The target is an S24/S26 family peptidase from Bacteroides.

Target sequence: MTERVILSNDLLLSEVALMLSEGCTVTLLAKGSSMFPFIIGGCDRVVLQKTDCIQVGDIVLAYLTGRSYVLHRIYRIADDDIILMGDGNVSEIERCRRENICGKVLRIMHSGKHIECSSLKERCKVRIWMALLPFRKYILGVCRYWYK

Starting minibinder: VKAYFEIYAGDHRDVIEVDAPSVERAERRFERFARRLARETGRPRLRLVMRIPGSDEPREVARFEAR

A model of the two together, with the target as the first chain:
Amino acid sequence: MTERVILSNDLLLSEVALMLSEGCTVTLLAKGSSMFPFIIGGCDRVVLQKTDCIQVGDIVLAYLTGRSYVLHRIYRIADDDIILMGDGNVSEIERCRRENICGKVLRIMHSGKHIECSSLKERCKVRIWMALLPFRKYILGVCRYWYK
Amino acid sequence: VKAYFEIYAGDHRDVIEVDAPSVERAERRFERFARRLARETGRPRLRLVMRIPGSDEPREVARFEAR
């Protein structure tokens, strides 16, 4: 664990959320491992933009009441109630309201490659990943073994 | 207009890219961000630099340094 001066991720993300609300598009380095294997924390950059057009399967920046910011995938939308889950999580979910969505990931940049989240290829991969939820712990075990 | 907000806190370095309607509007966001970071962190040596794309390399437009 680093003991160097740590810029709070929540402080950074709160300002990002404000910039998104003001109409800016923001690109930043993803951190953490909760979106493995779709986003590699420390390596991938994500392009965020505020939008009213969210749907199941989108990756969003959300503020969780009484907690901090998360960058997780939408698994369910019921009117204003939203269920989020990290791609690298087996069973942990988060609940929030539609108003807590700060922005949506439009693009993931990995090693010079750009992945458009709206592309048919990416949406198909997401659909398959979500459908395989009952087997996710085994799939992640294999992926992490190969990834080392 | 693309702007790069570079954040230096001790040995820590982070960069965010902000696409704003104009350089002036990017500068206002940068100043707000810098002042807020300085207020909230309080103690660490904090330095922020805003750069925009130049012909050969990014060009510095603004900076903020905490004491």

Every structure and every effect on binding described here is computed rather than measured.

Is V15->R + R36->P a gain, a loss or neutral? The binder's V15 makes a backbone hydrogen bond to target R45, while R36, on its first helix, rests against target L11, hydrogen-bonds to S14 and forms a salt bridge with E15. The prediction is a loss. P36 only grazes target L11 and E15, and R15 merely brushes target T27. Proline probably costs both polar contacts and helix stability, though either substitution could contribute.

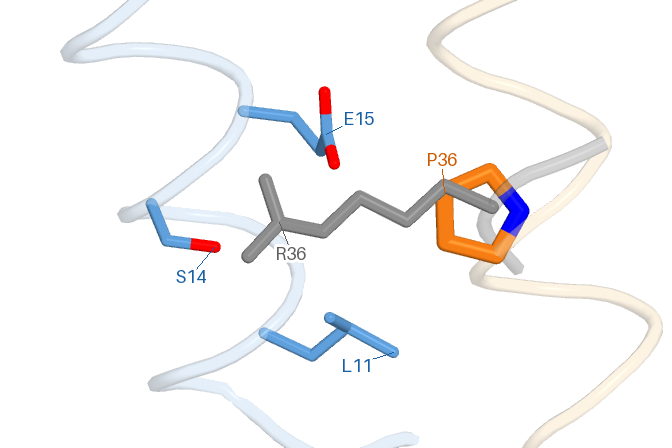
R36->P beside target L11, S14 and E15, with the old side chain in gray, the new one in orange and target residues in blue. In every panel, a dashed line is a polar contact in that particular model; a bond that most other predictions lack is treated as absent in the text.

Can D19->S + E40->K be called beneficial? D19, on the binder's second strand, pairs backbone to backbone with target T25 and packs against it; the helix residue E40 leans on target L11. No, the predicted effect is negligible, so the starting design remains the running best. S19 keeps the backbone bond, and K40 adds a hydrogen bond to target S14 and a salt bridge to E15. The binder's R32 loses its own bridge to target E15, so gains and losses may cancel.

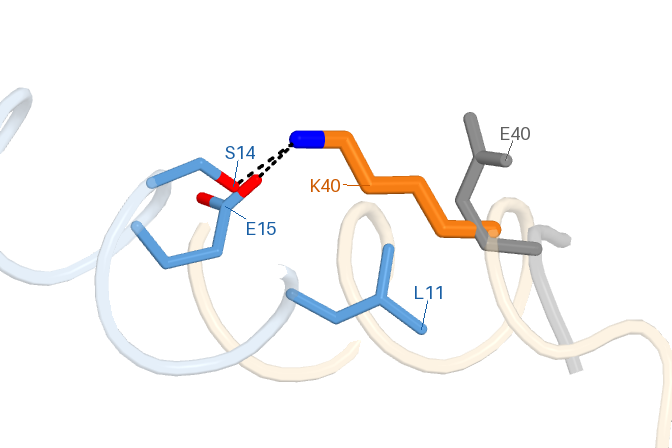
E40->K with target L11, S14 and E15.

Does H12->D + V18->A + L37->M leave affinity intact? On the strand, H12 skims target L7 and V18 nestles against target M19 and C24; on the helix, L37 covers target L7 and L11. No, predicted affinity drops. M37 keeps both partners and D12 makes only glancing contacts, but A18 loses the snug fit. Alanine is probably too small for this hydrophobic patch, although it is not tested alone.

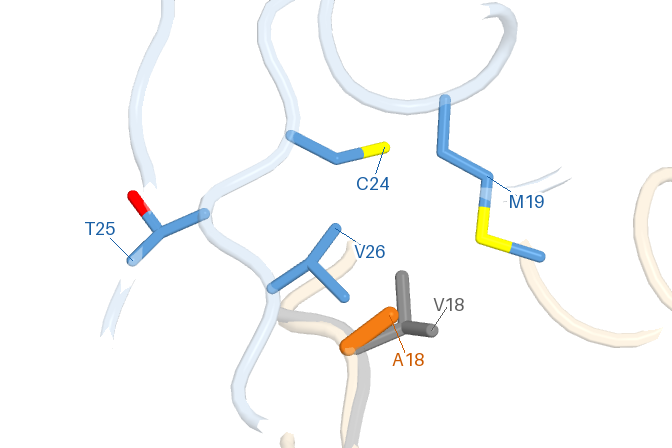
V18->A with target M19, C24, T25 and V26.

How does I16->V + D19->I + T41->S alter recognition? I16 sits against target L12, D19 pairs with target T25, and T41 just reaches target L11. Modelled recognition is essentially unchanged. V16 loosens its contact, S41 stays marginal, and I19 retains both the packing and the backbone bond. That bond needs no particular side chain, which may explain why aspartate is replaceable.

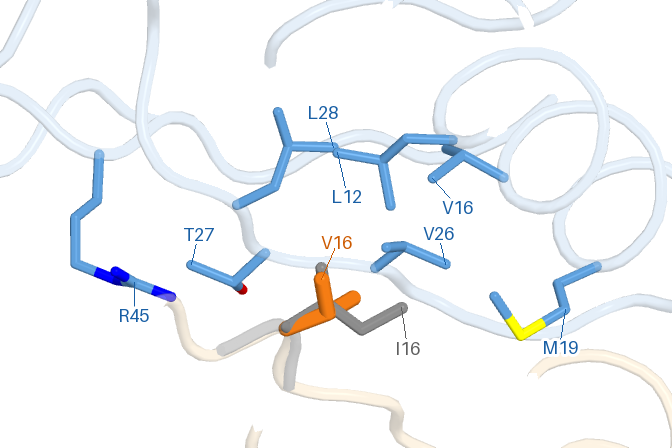
I16->V amid target L12, V26, T27, L28 and R45.

Does A9->L + D14->S + R36->E make the binder bind better? A9 has no stable partner, D14 forms a salt bridge with target K31, and R36 engages target L11, S14 and E15. No, it is predicted to bind worse. L9 finds target V5 and L7, but both salt bridges vanish, and E36 puts a negative charge beside target E15. The electrostatic cost likely outweighs the added packing.

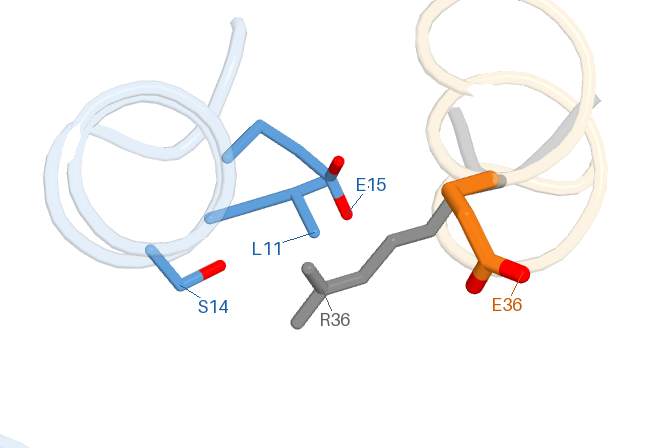
R36->E with target L11, S14 and E15.

What does V18->L + A20->K do to affinity? V18 contacts target M19 and C24, and its strand neighbour A20 lightly touches that same cysteine. Computed affinity stays about level. L18 keeps both contacts and K20 remains peripheral, suggesting that position 18 has room for a somewhat larger hydrophobic side chain.

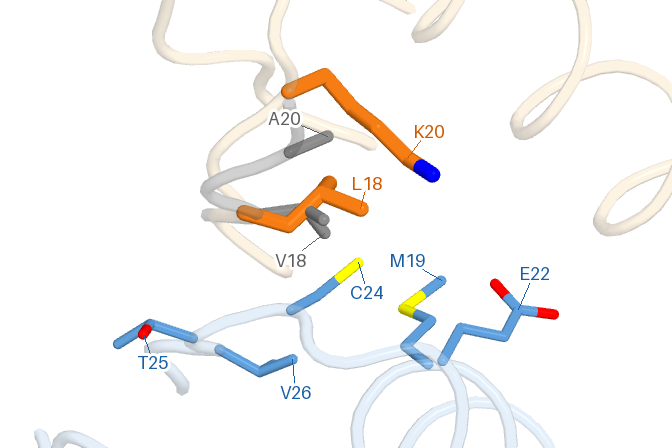
V18->L + A20->K near target M19, E22 and C24.

Where does D14->S + R29->Q fall: gain, loss or neutral? D14 pairs with the positive charge of target K31, and R29, on the helix, lies against target E22 in another salt bridge. It is a predicted loss. S14 has no lasting contact, while Q29 hydrogen-bonds to target E22 and touches C24. Neutral polar groups seem a poor replacement for at least one of these charge pairs.

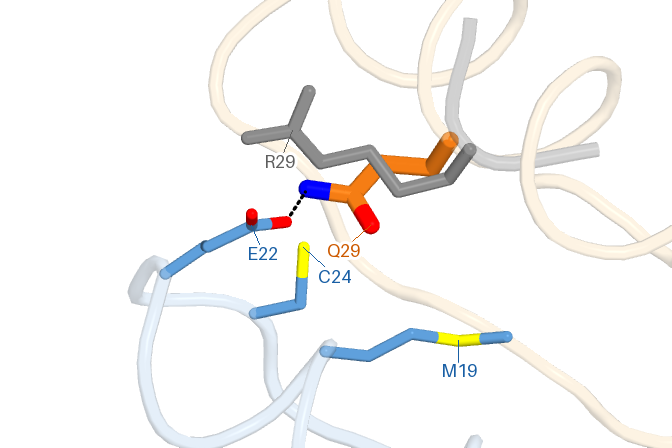
R29->Q with target M19, E22 and C24.

Is D14->M + R32->V + R36->K good for engaging the target? D14 bridges to target K31, the helix residue R32 bridges to target E15 and E22 while lying on L18, and R36 holds target L11, S14 and E15. No, the prediction is strongly detrimental. M14 trades its bridge for packing against target L12, V32 falls out of contact, and K36 keeps only target E15. Arginine's reach and multiple hydrogen-bond donors plausibly matter here, but the three effects cannot be separated.

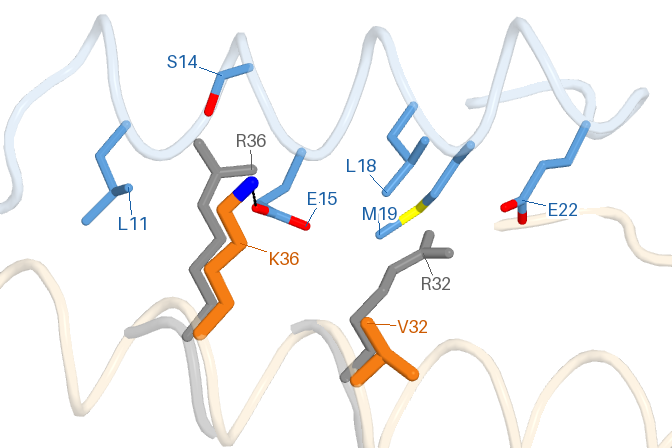
R32->V + R36->K facing target L11, S14, E15, L18 and E22.

Does affinity stay the same with D14->E + R29->K? The outgoing residues form salt bridges with target K31 and E22, respectively. No, predicted affinity increases, and this variant becomes the running best. Both bridges survive, and K29 now lies against target M19 and C24, though the binder's F5 lets go of that methionine. Glutamate's extra reach or lysine's nonpolar stem may give a better fit with the same charges. Both substitutions are carried forward.

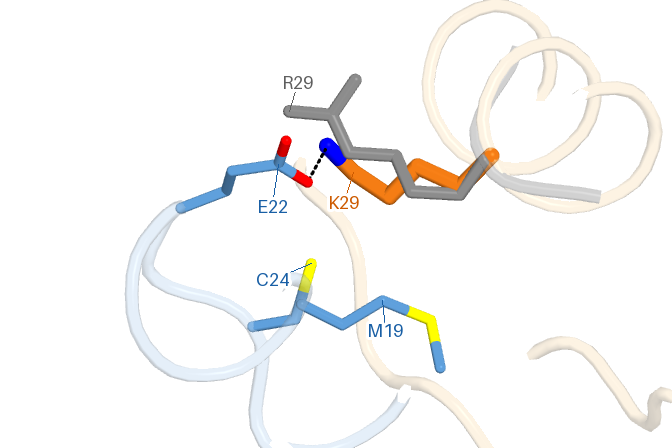
R29->K with target M19, E22 and C24.

What happens to recognition with E14->A + I16->F + T41->I? In the running best, E14 bridges to target K31, I16 contacts target L12, and T41 rests on target I6. Modelled recognition worsens sharply. A14 loses the bridge, and I41 only skims target L7 and L11. F16 reaches target L12 and V16, but the binder's K29 slips off target M19. The missing charge is a likely cause, perhaps compounded by the bulky ring.

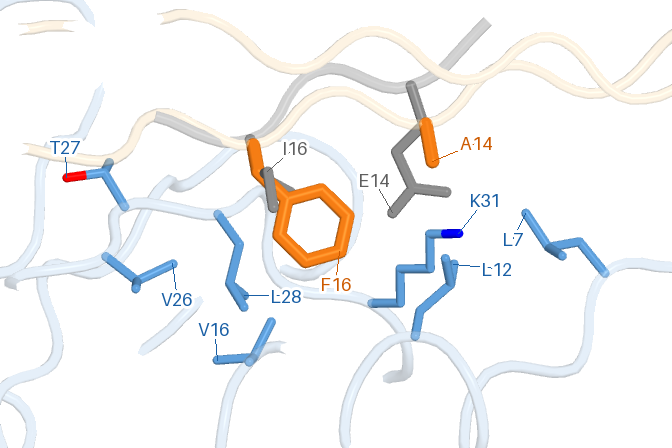
E14->A + I16->F near target L12, V16, L28 and K31.

Is binding any better with H12->R + I16->V + R43->I? H12 grazes target L7, I16 meets target L12, and R43, in a binder loop, lies against target I6. No, expected binding stays about the same. R12 remains marginal, V16 loosens its hold, and I43 covers target V5 and I6. Small packing changes may offset each other.

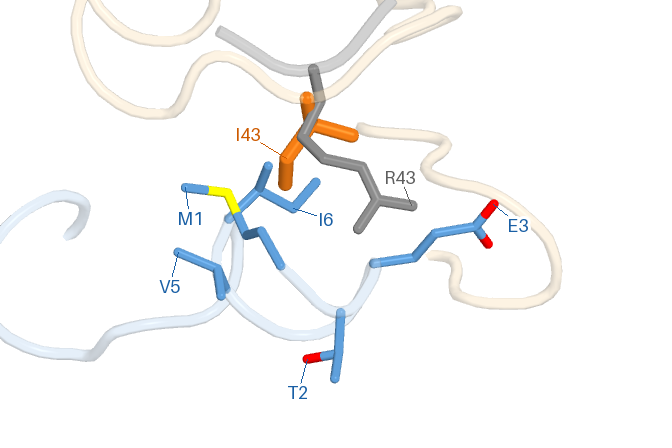
R43->I beside target M1, T2, E3, V5 and I6.

How does affinity respond to D19->N + K29->G + F33->Q? D19 pairs with target T25, K29 contacts target M19, C24 and E22, and F33 extends from the helix onto target L12 and E15. Predicted affinity falls steeply. No reliable bound arrangement emerges, so contacts cannot explain the result. Glycine may destabilise the helix, and glutamine removes an aromatic ring that could be an anchor.

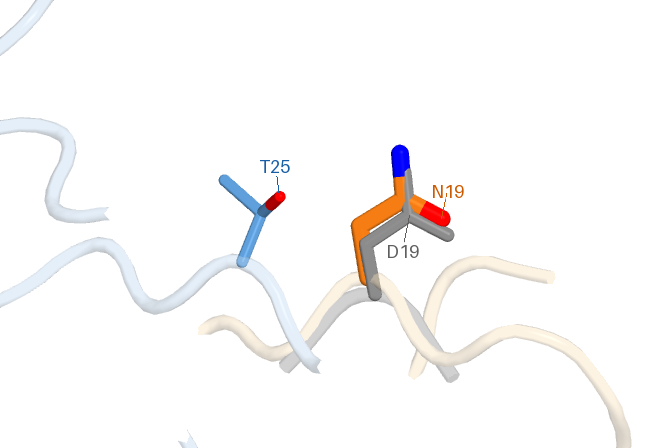
D19->N with target T25.

Does D19->T + R32->I count as a gain, a loss or neither? D19 lies along target T25, and R32 spans target E15, L18 and E22. The computed result is a large loss. T19 keeps the backbone bond, but I32 makes no stable contact, and the binder's R36 loses its hydrogen bond to target S14. Since position 19 has tolerated other side chains, replacing R32 with a short hydrophobic residue is the likelier cause.

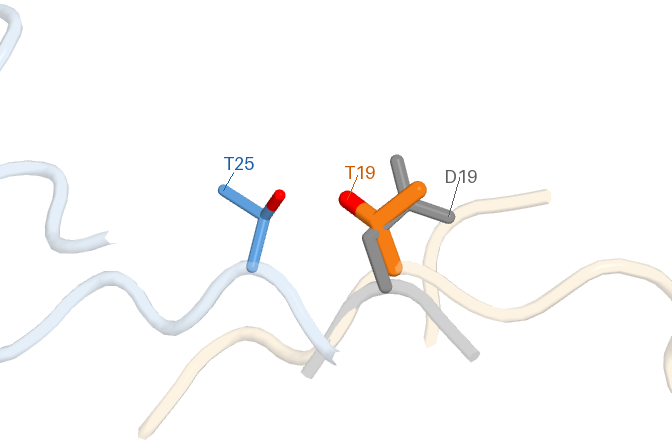
D19->T with target T25.

Does engagement benefit from D11->S + E17->D + F33->K? The loop residue D11 has no regular partner, E17 packs against target T27 and pairs with its backbone, and F33 sits on target L12 and E15. No, the modelled effect is severely detrimental. The binder cannot be placed with confidence, leaving its new contacts unknown. Both trials that make F33 polar end this way, which points to a need for hydrophobic bulk without isolating it.

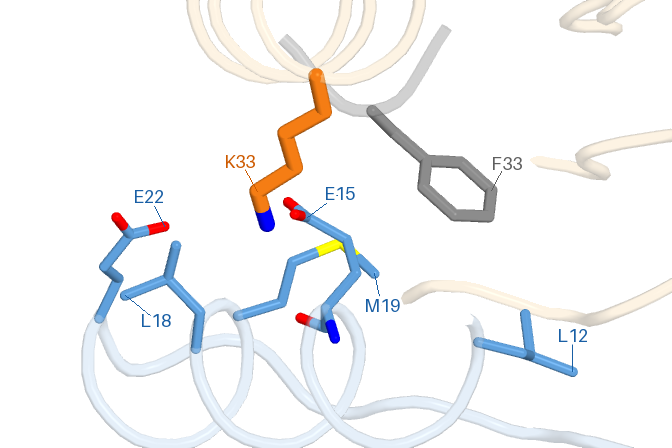
F33->K, laid onto the earlier design's pose, with target L12, E15, L18, M19 and E22.

Is affinity preserved under H12->R + D19->V? H12 brushes target L7, and D19 makes its backbone bond and packing contact with target T25. Yes, predicted affinity is essentially intact. R12 only skims target R4, and V19 reproduces both of aspartate's contacts, again suggesting that position 19 contributes mainly through its backbone.

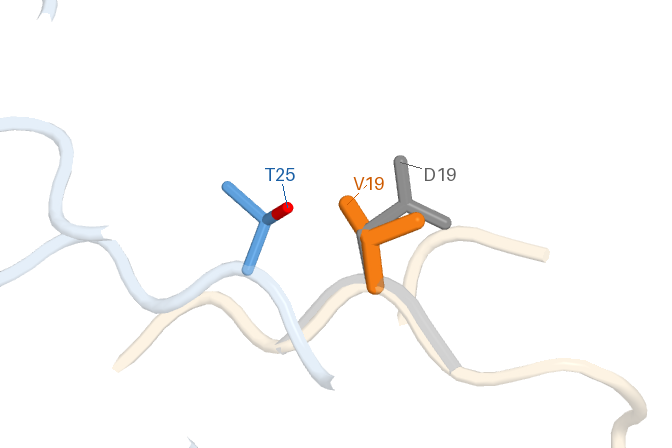
D19->V with target T25.

How is recognition affected by T41->S + R43->I + E57->R? T41 and R43 both lean on target I6, while the loop residue E57 makes no sustained contact. Predicted recognition improves, giving a new running best with all three substitutions. I43 settles against target V5 and L7, S41 grazes target L7 and L11, and R57 still has no partner. The binder's F5 and F33 both pick up target M19. Better hydrophobic packing is a plausible reason, but T41->S and R43->I each appeared in a neutral trial, so the gain may depend on the combination or on R57.

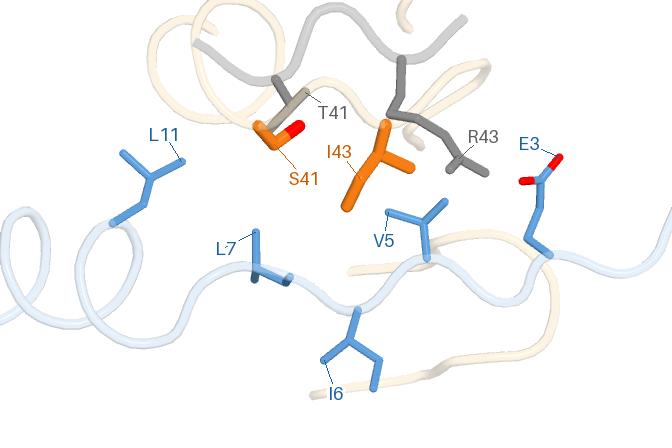
T41->S + R43->I near target V5, I6, L7 and L11.

Does A9->Y + H12->R + L48->F strengthen binding? None of these three strand residues consistently touches the target in the running best. No, computed binding is about the same, and the substitutions are not kept. Y9 spreads over target V5, I6 and L7, but R12 sits near the like-charged target R4, and F48 finds no partner. Repulsion may cancel the extra packing.

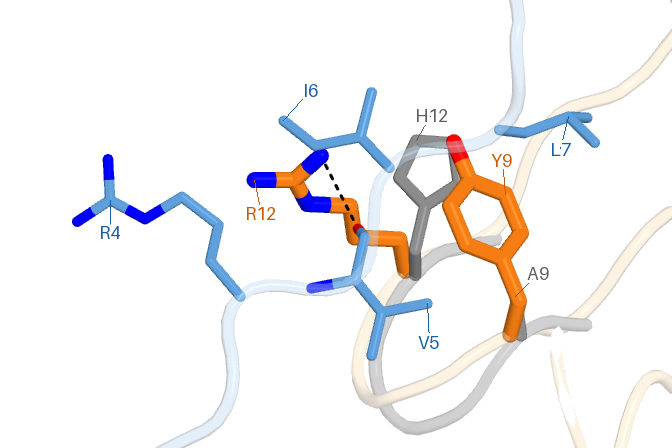
A9->Y + H12->R with target R4, V5, I6 and L7.

The overall best design carries D14->E + R29->K + T41->S + R43->I + E57->R. It is predicted to bind far better than the start, and its interface is modelled with confidence.

Final sequence: VKAYFEIYAGDHREVIEVDAPSVERAERKFERFARRLARESGIPRLRLVMRIPGSDRPREVARFEAR

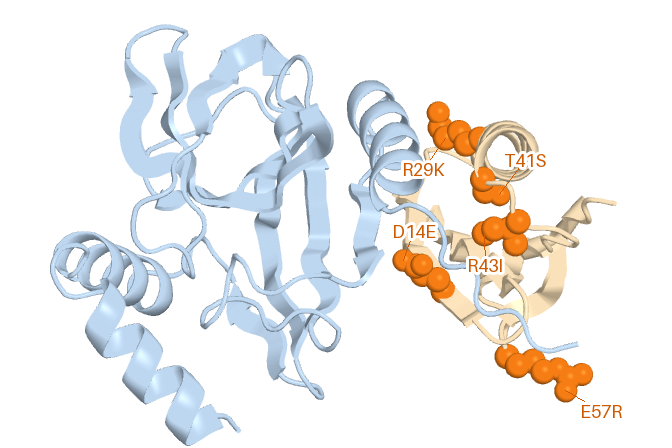
The whole final complex, with the target in pale blue, the binder in pale orange and the side chains that differ from the start as orange spheres.

Against this target, the predictions favor a binder that combines a paired strand with a positively charged helix face. On the strand, E17 and D19 bond to the backbone of target T27 and T25, with considerable side-chain freedom at position 19. Position 14 does best with an acid facing target K31, and position 18 with valine or leucine against target M19 and C24. On the helix, K29, R32 and R36 complement target E22 and E15, while F33 supplies hydrophobic bulk against target L12 and M19. Nonpolar side chains at binder positions 7, 37 and 43 cover the patch formed by target V5, L7 and L11.

The predictions disfavor removing the charge at binder position 14 or 29, replacing either arginine at 32 or 36, shrinking position 18 to alanine, and making position 33 polar, though each warning comes from substitutions made in combination. Extra hydrophobic contact does not rescue the variants that give up the salt bridge to target K31.